A methionine on a strand near the C-terminus marked the centre of this site on the cupin domain-containing protein from Amycolatopsis. The binder was a nanobody (VHH). All structures and binding outcomes here came from computation, not measurement.

Target sequence: MSLVTLSEAPAIDNNNGFVFRPLAVPSRGSTELAIWQLEVAPGAKSERHTVSKEEVFLLRAGSISIEVGDEAHSPAVGDAVILPPETPLLLSNPGDEPAVLTVCTSRGIEGKLNGMVIAPPWAQ

Starting nanobody: QVQLQESGGGLVEAGGSLRLSCLGSGLLSSFYAIGWFRQAPGKEREFVASIATLGGRTNYADSVKGRFTISRDNAKNTVYLQMSSLKPEDTAVYYCAGALSSIRSVWGQGTQVTVSS

Computed backbone of the complex, before any changes:
């Protein structure tokens, strides 16, 4: 299947201000990549965590703060932030509007939160 | 939101054993993983062990391998940490935590473990 639609993507919402919508992921037909939409509610903030493979964050709407290691970034809409593997990441939306991002990575990415290794459902 | 509660802490002599329990106000299977952590006075909280919900894969800190075992009893909605061959350096407040996602965790209040020499 070559066309995948966002409108048919299921929402993965753990009631924490982060909503993931798988887009081009293995369960939907990709072979090498995992790509999803991420919506970050106003005021939402992640815990600091790492991922096992490179991630790229593309800001599509709103505003977001992205900490990569010790560096804090506030990308403009259309900018990209590159997260190397095993580098601390913290996402926060300090604004009043939702932030919308496209997240791109390789198949098989794992998250690591406080030492607990997780296979993210939105990347499968 | 599911809350976590630890129990089973106490005072034990070096070389002894204790079993800690982690119980949730809701199903622990709703977490992607459950883990045990500890914090000694004046030190940062450190990872001890975790068990994945799917497949039951376990991971341990090097400092506890061979001495501690994490396990899950789904029927009792409980995750255990069996601690054996305890040493004074294992003295800490032990916390249970659950991964709701790769970006958020839920923590218990902690249970004190004291290992006397």
């Amino acid at each position: 299947m070559s066309l995948v639609t966002l409108s048919e993507a299921p929402a993965i919402d753990n009631n924490n201000g982060f909503v993931f919508r798988p887009l081009a992921v293995p369960s939907r037909g990709s072979t090498e990549l995992a790509i999803w939409q991420l919506e970050v509610a106003p005021g939402a903030k992640s815990e600091r965590h790492t991922v096992s493979k490179e991630e790229v964050f593309l800001l599509r709407a709103g505003s977001i703060s992205i900490e990569v290691g010790d560096e804090a970034h506030s990308p403009a809409v259309g900018d990209a932030v590159i997260l190397p593997p095993e580098t601390p990441l913290l996402l926060s939306n300090p604004g009043d509007e939702p932030a919308v991002l496209t997240v791109c990575t390789s198949r098989g990415i794992e998250g690591k939160l406080n030492g607990m290794v997780i296979a993210p459902p939105w990347a499968q | 939101q599911v809350q976590l509660q630890e129990s089973g802490g106490g005072l034990v002599e070096a070389g002894g054993s204790l079993r800690l329990s982690c119980l949730g106000s809701g199903l622990l299977s709703s977490f992607y993983a459950i883990g045990w952590f500890r914090q000694a006075p004046g030190k940062e909280r450190e990872f001890v062990a975790s068990i994945a919900t799917l497949g039951g894969r376990t991971n341990y800190a090097d400092s506890v391998k061979g001495r501690f075992t994490i396990s899950r009893d789904n029927a009792k909605n409980t995750v255990y940490l069996q601690m054996s061959s305890l040493k004074p350096e294992d003295t800490a407040v032990y916390y249970c935590a659950g991964a709701l996602s790769s970006i958020r965790s839920v923590w218990g209040q902690g249970t004190q473990v004291t290992v006397s020499s």

Numbering is sequential along each chain and follows no antibody scheme. At the start, that methionine, target M116, lay among binder A33, F37, S50 and A99, while CDR3 hydrogen-bonded to target N14 and E47.

## Candidate 1: position 104

R104→Q in CDR3 gave a predicted gain and became the running best. The arginine had only grazed target N16, E47 and L113, whereas glutamine rested against N16 and hydrogen-bonded to it. Binder S101 also gained contact with target W122. A shorter, neutral amide probably suited the asparagine better.

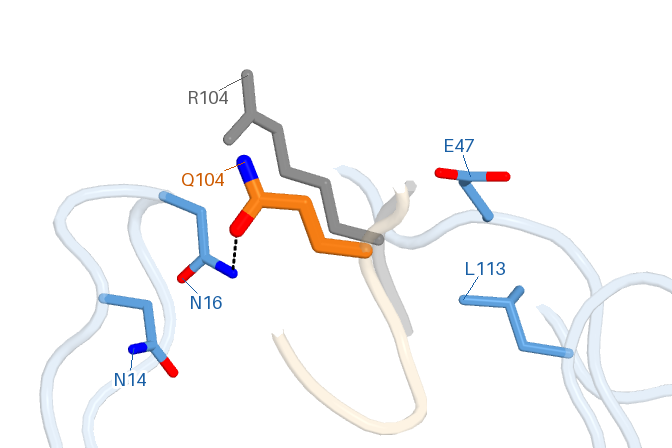
R104→Q, with the old side chain in gray, the new one in orange and target N14, N16, E47 and L113 in blue. Here and below, any dashes link polar atoms that lie close in one sampled model; the description keeps to bonds found in a majority of the models.

## Candidate 2: positions 100 and 105

L100→E/S105→Y in CDR3 brought a large predicted loss and was dropped. Binder L100 had made little contact, but S105 had touched target L113 and bonded to E47 through both backbone and side chain. The new complex could not be modelled reliably, so losing the small serine was only a plausible cause.

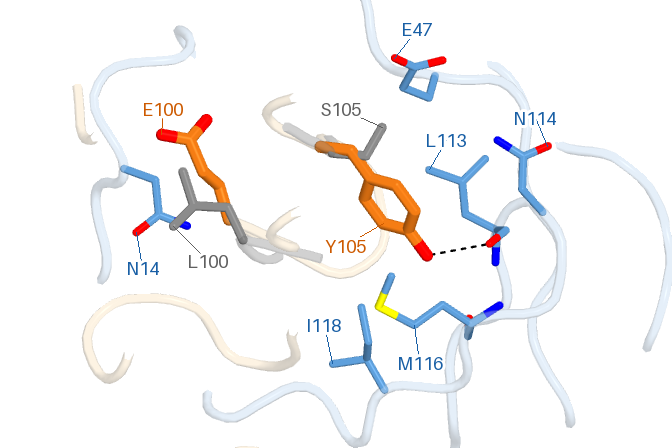
L100→E/S105→Y with target N14, E47, L113, N114, M116 and I118.

## Candidate 3: positions 54 and 102

L54→I/S102→I came out ahead in the prediction, and both changes were kept. In CDR3, isoleucine settled against target H49, G111, K112, I118 and W122, a patch that serine had only skimmed. Neither residue at CDR2 position 54 held a steady contact. Covering that partly hydrophobic patch may have helped, though neither change was tested alone.

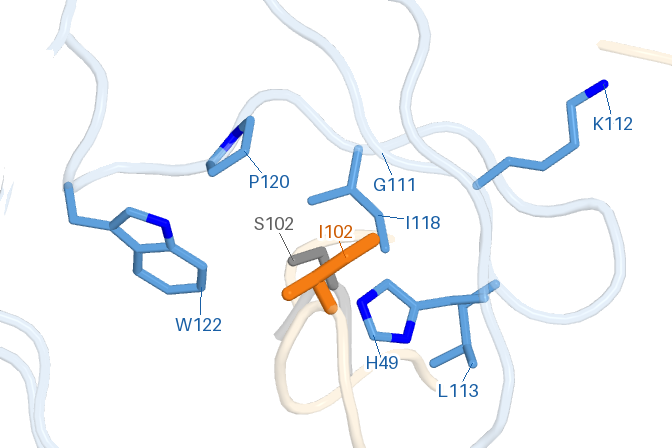
S102→I among target H49, G111, K112, I118 and W122.

## Candidate 4: position 103

Predicted affinity rose with I103→Y, which was carried forward. Tyrosine retained the backbone bond with target E47 and the contacts with F18, S46 and H49, gave up N16, and reached F20, L38 and L91. The larger ring apparently filled this aromatic and aliphatic pocket more fully.

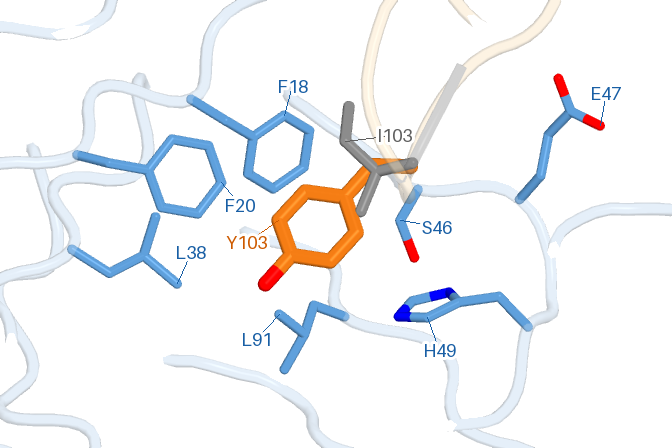
I103→Y with target F18, F20, L38, S46, E47, H49 and L91.

## Candidate 5: positions 32 and 35

Y32→W/G35→Y in CDR1 fell far behind the running best in the prediction. Tryptophan kept target P121 and reached I12, but lost the tyrosine's hydrogen bond to N14 and its packing with I118 and W122. Binder Y35 met target M116 and bonded to the V117 backbone, while binder A33, F37 and F47 each lost a contact. The added bulk may have displaced the target strand.

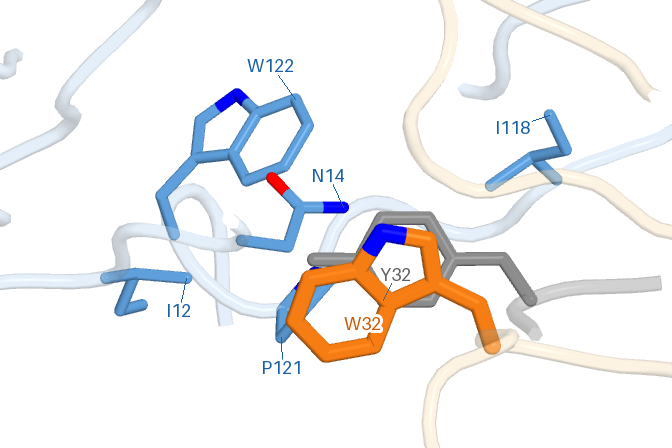
Y32→W beside target I12, N14, I118, P121 and W122.

## Candidate 6: positions 32 and 104

Y32→W/Q104→A was expected to hurt and was set aside. Tryptophan preserved the packing with target I118, P121 and W122 but not the bond to N14, and alanine touched target N16 without bonding to it. Either missing hydrogen bond could explain the loss, despite a new one from the binder's L100 backbone to target N14.

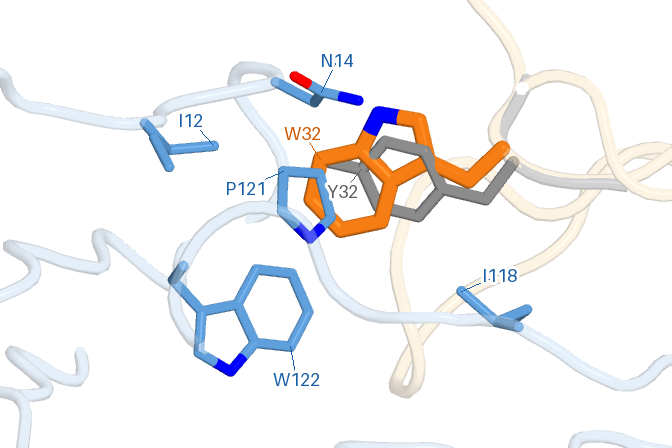
Y32→W and the surrounding target residues I12, N14, I118, P121 and W122.

## Candidate 7: position 103

Y103→G was predicted to weaken binding, so tyrosine stayed. The backbone bond with target E47 survived, but the packing against F18, F20, L38, S46, H49 and L91 disappeared. This suggested that the side chain contributed beyond the backbone pairing.

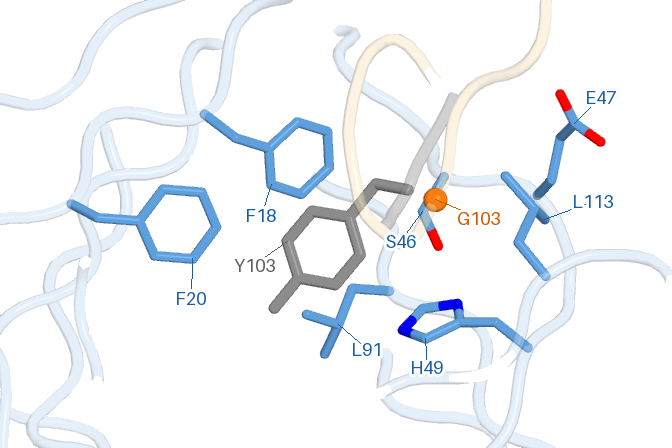
Y103→G with target F18, F20, S46, E47, H49 and L91.

## Candidate 8: positions 34 and 97

With I34→D/A97→V, predicted affinity fell, and neither change was kept. Binder position 34 remained at the fringe of target M116. Valine pressed on that methionine more than alanine had, while binder F37 lost contact with it. Crowding was one possible cause, and a charge at a position that usually faces the nanobody core was another.

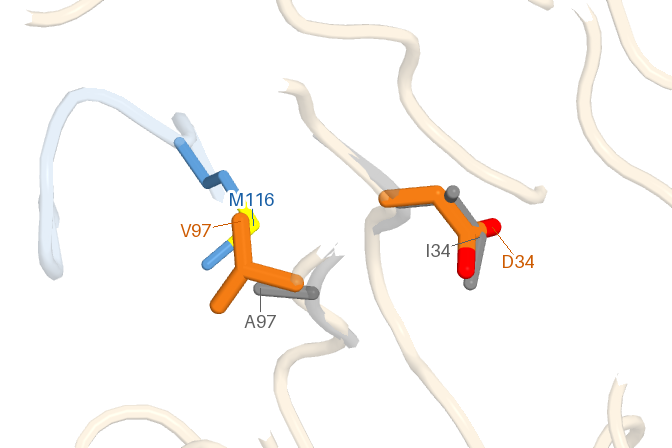
I34→D/A97→V near target M116.

## Candidate 9: position 34

I34→V left predicted binding essentially unchanged, and the running best kept isoleucine. Both side chains only brushed target M116, consistent with a conservative hydrophobic swap that the interface hardly registered.

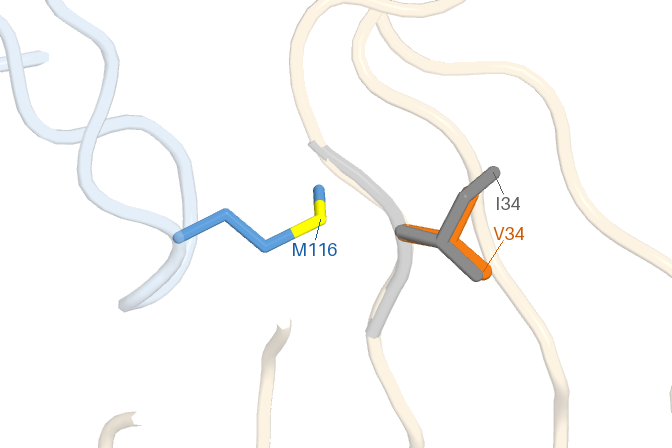
I34→V beside target M116.

## Candidate 10: positions 50 and 104

S50→H/Q104→H came out about level in the prediction and was not adopted. Binder H50 kept target M116 and added V117. Binder H104 still bonded to target N16, and also lay against N16 and F18 and bonded to the K45 backbone. Losses elsewhere may have offset these additions: binder Y32 left target W122, and binder Y103 left target L38.

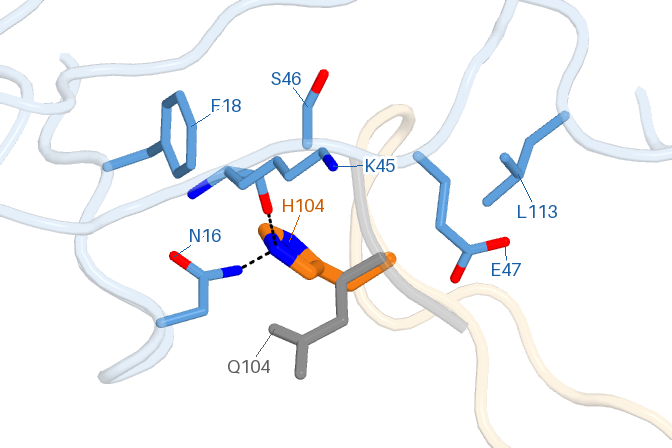
Q104→H with target N16, F18, K45, S46, E47 and L113.

## Candidate 11: position 102

I102→N was predicted to strengthen binding and became the running best. Isoleucine had faced target H49, I118 and W122, whereas asparagine lay against N16 and F18 and bonded to the N16 backbone. Binder Y103 left target F18, F20 and L38 and occupied the vacated patch.

Beyond CDR3, binder F47 gained target M116, binder I54 reached target P121, and binder N59 bonded to the target's G115 backbone. The benefit probably reflected this wider rearrangement as well as the amide's own bond.

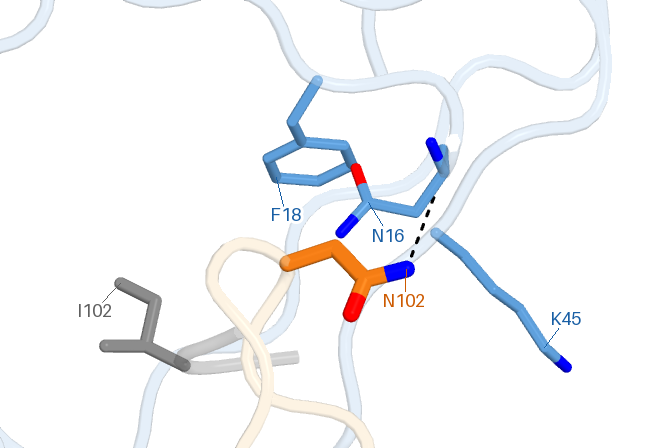
I102→N with target N16, F18 and K45, the old binder laid onto the new pose.

## Candidate 12: position 98

A large predicted loss followed G98→P, which was discarded. Neither residue had much contact with target M116, but binder N102, N59 and I54 lost their respective links to the target's N16 backbone, G115 backbone and P121. Proline restricts backbone angles and may have prevented a CDR3 shape that glycine allowed.

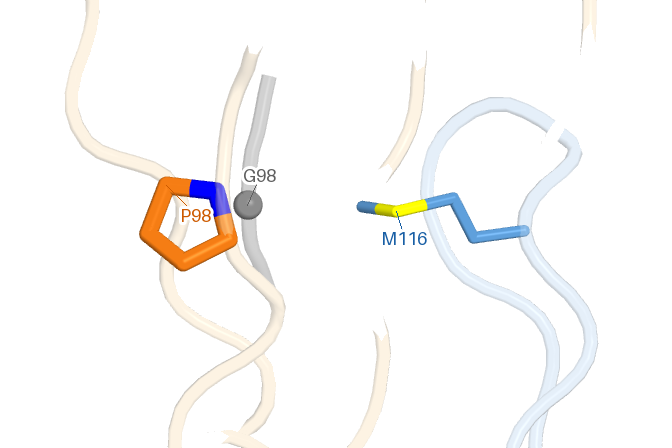
G98→P near target M116.

## Candidate 13: position 97

Predicted affinity fell sharply with A97→F, so alanine remained. The ring kept target M116 and added L113, but binder I54 lost target P121, binder N59 lost its bond to target G115, and binder S101 left target W122. There was probably too little room beside the methionine to fit a ring without shifting the nanobody.

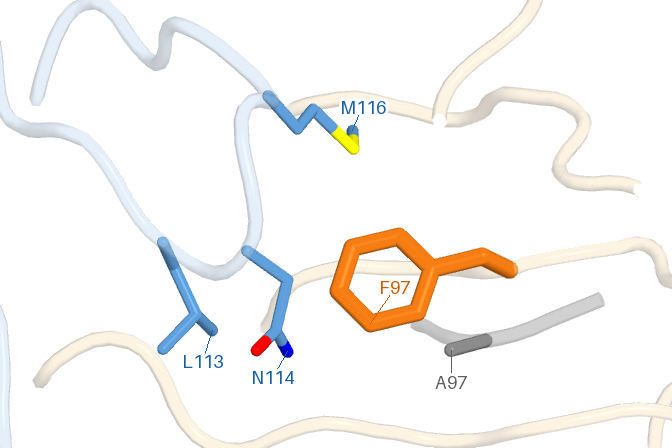
A97→F with target L113, N114 and M116.

## Candidate 14: position 102

N102→T came out far behind in the prediction and was not kept. Threonine gave up target N16 and F18 for I118 and W122, with its backbone bonding to H49. Binder Y103 returned to target F18, F20 and L38, and the contacts that binder F47, I54 and N59 had gained with asparagine vanished. A small polar side chain alone was apparently not enough to hold that arrangement.

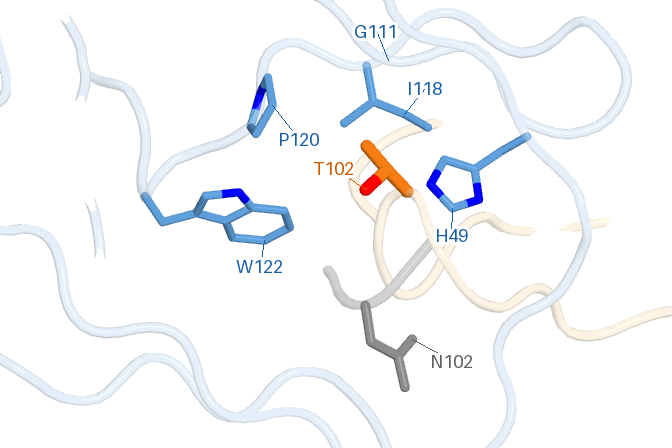
N102→T with target H49, G111, I118, P120 and W122, the old binder superposed on the new pose.

## Candidate 15: position 33

A33→I in CDR1 was expected to hurt considerably, and the running best stood. Isoleucine leaned on target M116 and I118, which alanine had scarcely reached. However, binder A99 lost target I118, and binder I54 and N59 lost their links to target P121 and G115. The branched side chain may have acted as a wedge.

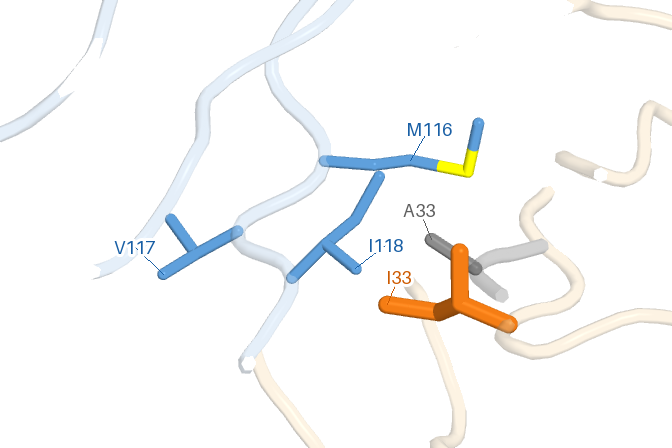
A33→I beside target M116, V117 and I118.

## Candidate 16: position 102

N102→F produced a steep predicted loss, leaving asparagine in place. Phenylalanine traded target N16 and F18 for H49, V51, G111, I118 and W122. Binder Y103 moved back to target F18 and F20, and binder S101 lost target W122 and its bond to N14. Broad hydrophobic contact seemingly could not replace the polar network around asparagine.

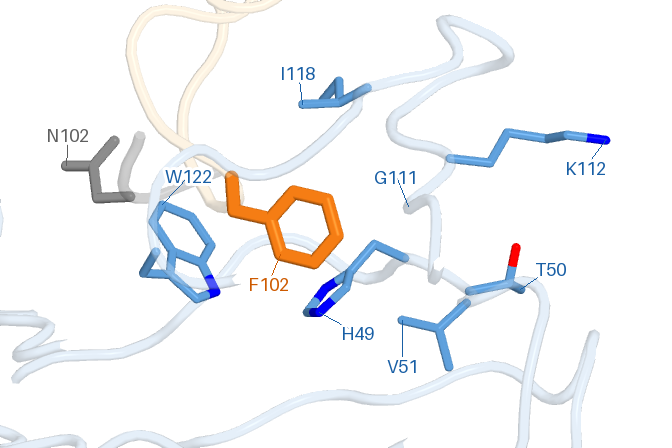
N102→F with target H49, V51, G111, I118 and W122, the old binder overlaid on the new pose.

## Candidate 17: position 101

S101→L was predicted to weaken binding greatly and was dropped. Serine had hydrogen-bonded to target N14 and N16. Leucine kept target W122, spread over I12, D13, N14 and F20, and bonded to N16 through its own backbone. Binder Y32 and N102 lost their bonds to target N14 and N16, suggesting that the small hydroxyl side chain had supported its neighbours too.

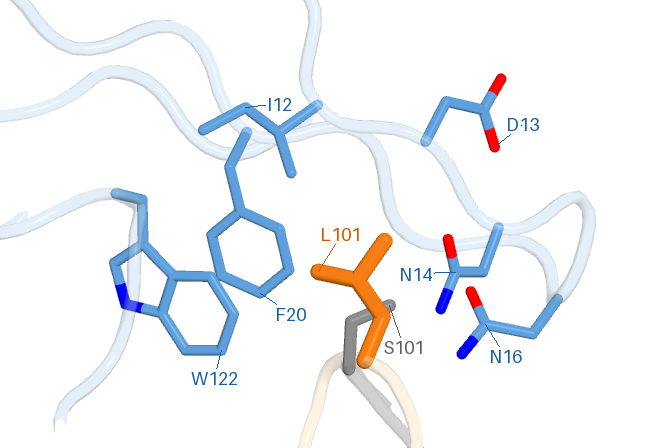
S101→L among target I12, D13, N14, N16, F20 and W122.

## The resulting design

Candidate 11 was the best overall, carrying L54→I/S102→N/I103→Y/R104→Q. It showed a large predicted gain over the start, and its interface was modelled with confidence.

Final nanobody: QVQLQESGGGLVEAGGSLRLSCLGSGLLSSFYAIGWFRQAPGKEREFVASIATIGGRTNYADSVKGRFTISRDNAKNTVYLQMSSLKPEDTAVYYCAGALSNYQSVWGQGTQVTVSS

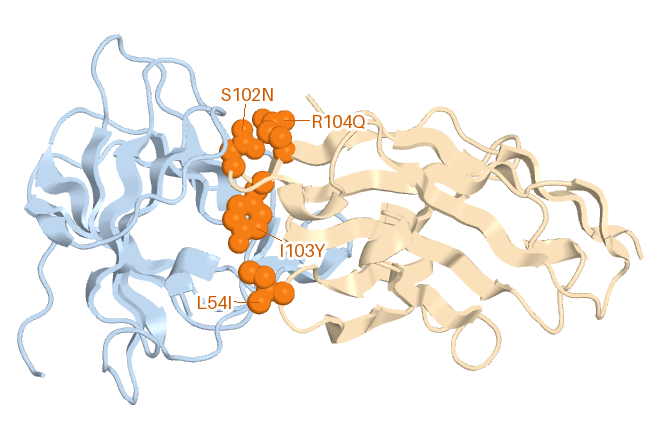
The whole final complex, with the target in pale blue, the binder in pale orange and side chains that differ from the start as orange spheres.

## What the target wanted

The predictions favored a polar CDR3 with an aromatic anchor. Binder S101 bonded to target N14 and N16, and binder N102 to the N16 backbone. Binder Y103 covered target H49, G111, I118 and W122, and joined binder S105 in bonding to target E47. At binder position 104, glutamine was preferred to arginine and ended up bonded to the target's K45 backbone.

Around target M116, the favored design combined the binder's aromatic F37 and F47 with its small A33, S50, A97 and A99. Binder Y32 linked target N14 to I118 and P121. In CDR2, I54 met target P121, N59 bonded to target G115, and R57 formed a salt bridge with target E110, though the last two binder positions were never varied.

The predictions argued against bulk at binder positions 33, 97 and 101, proline at 98, glycine at 103, and replacing N102 with threonine or phenylalanine. Y32→W, I34→D, G35→Y, A97→V, L100→E, Q104→A and S105→Y lost only in pairs, so their individual effects remained uncertain. Overall, the predictions favored leaving room for the target's methionine and preserving the hydrogen bonds to its N14 and N16.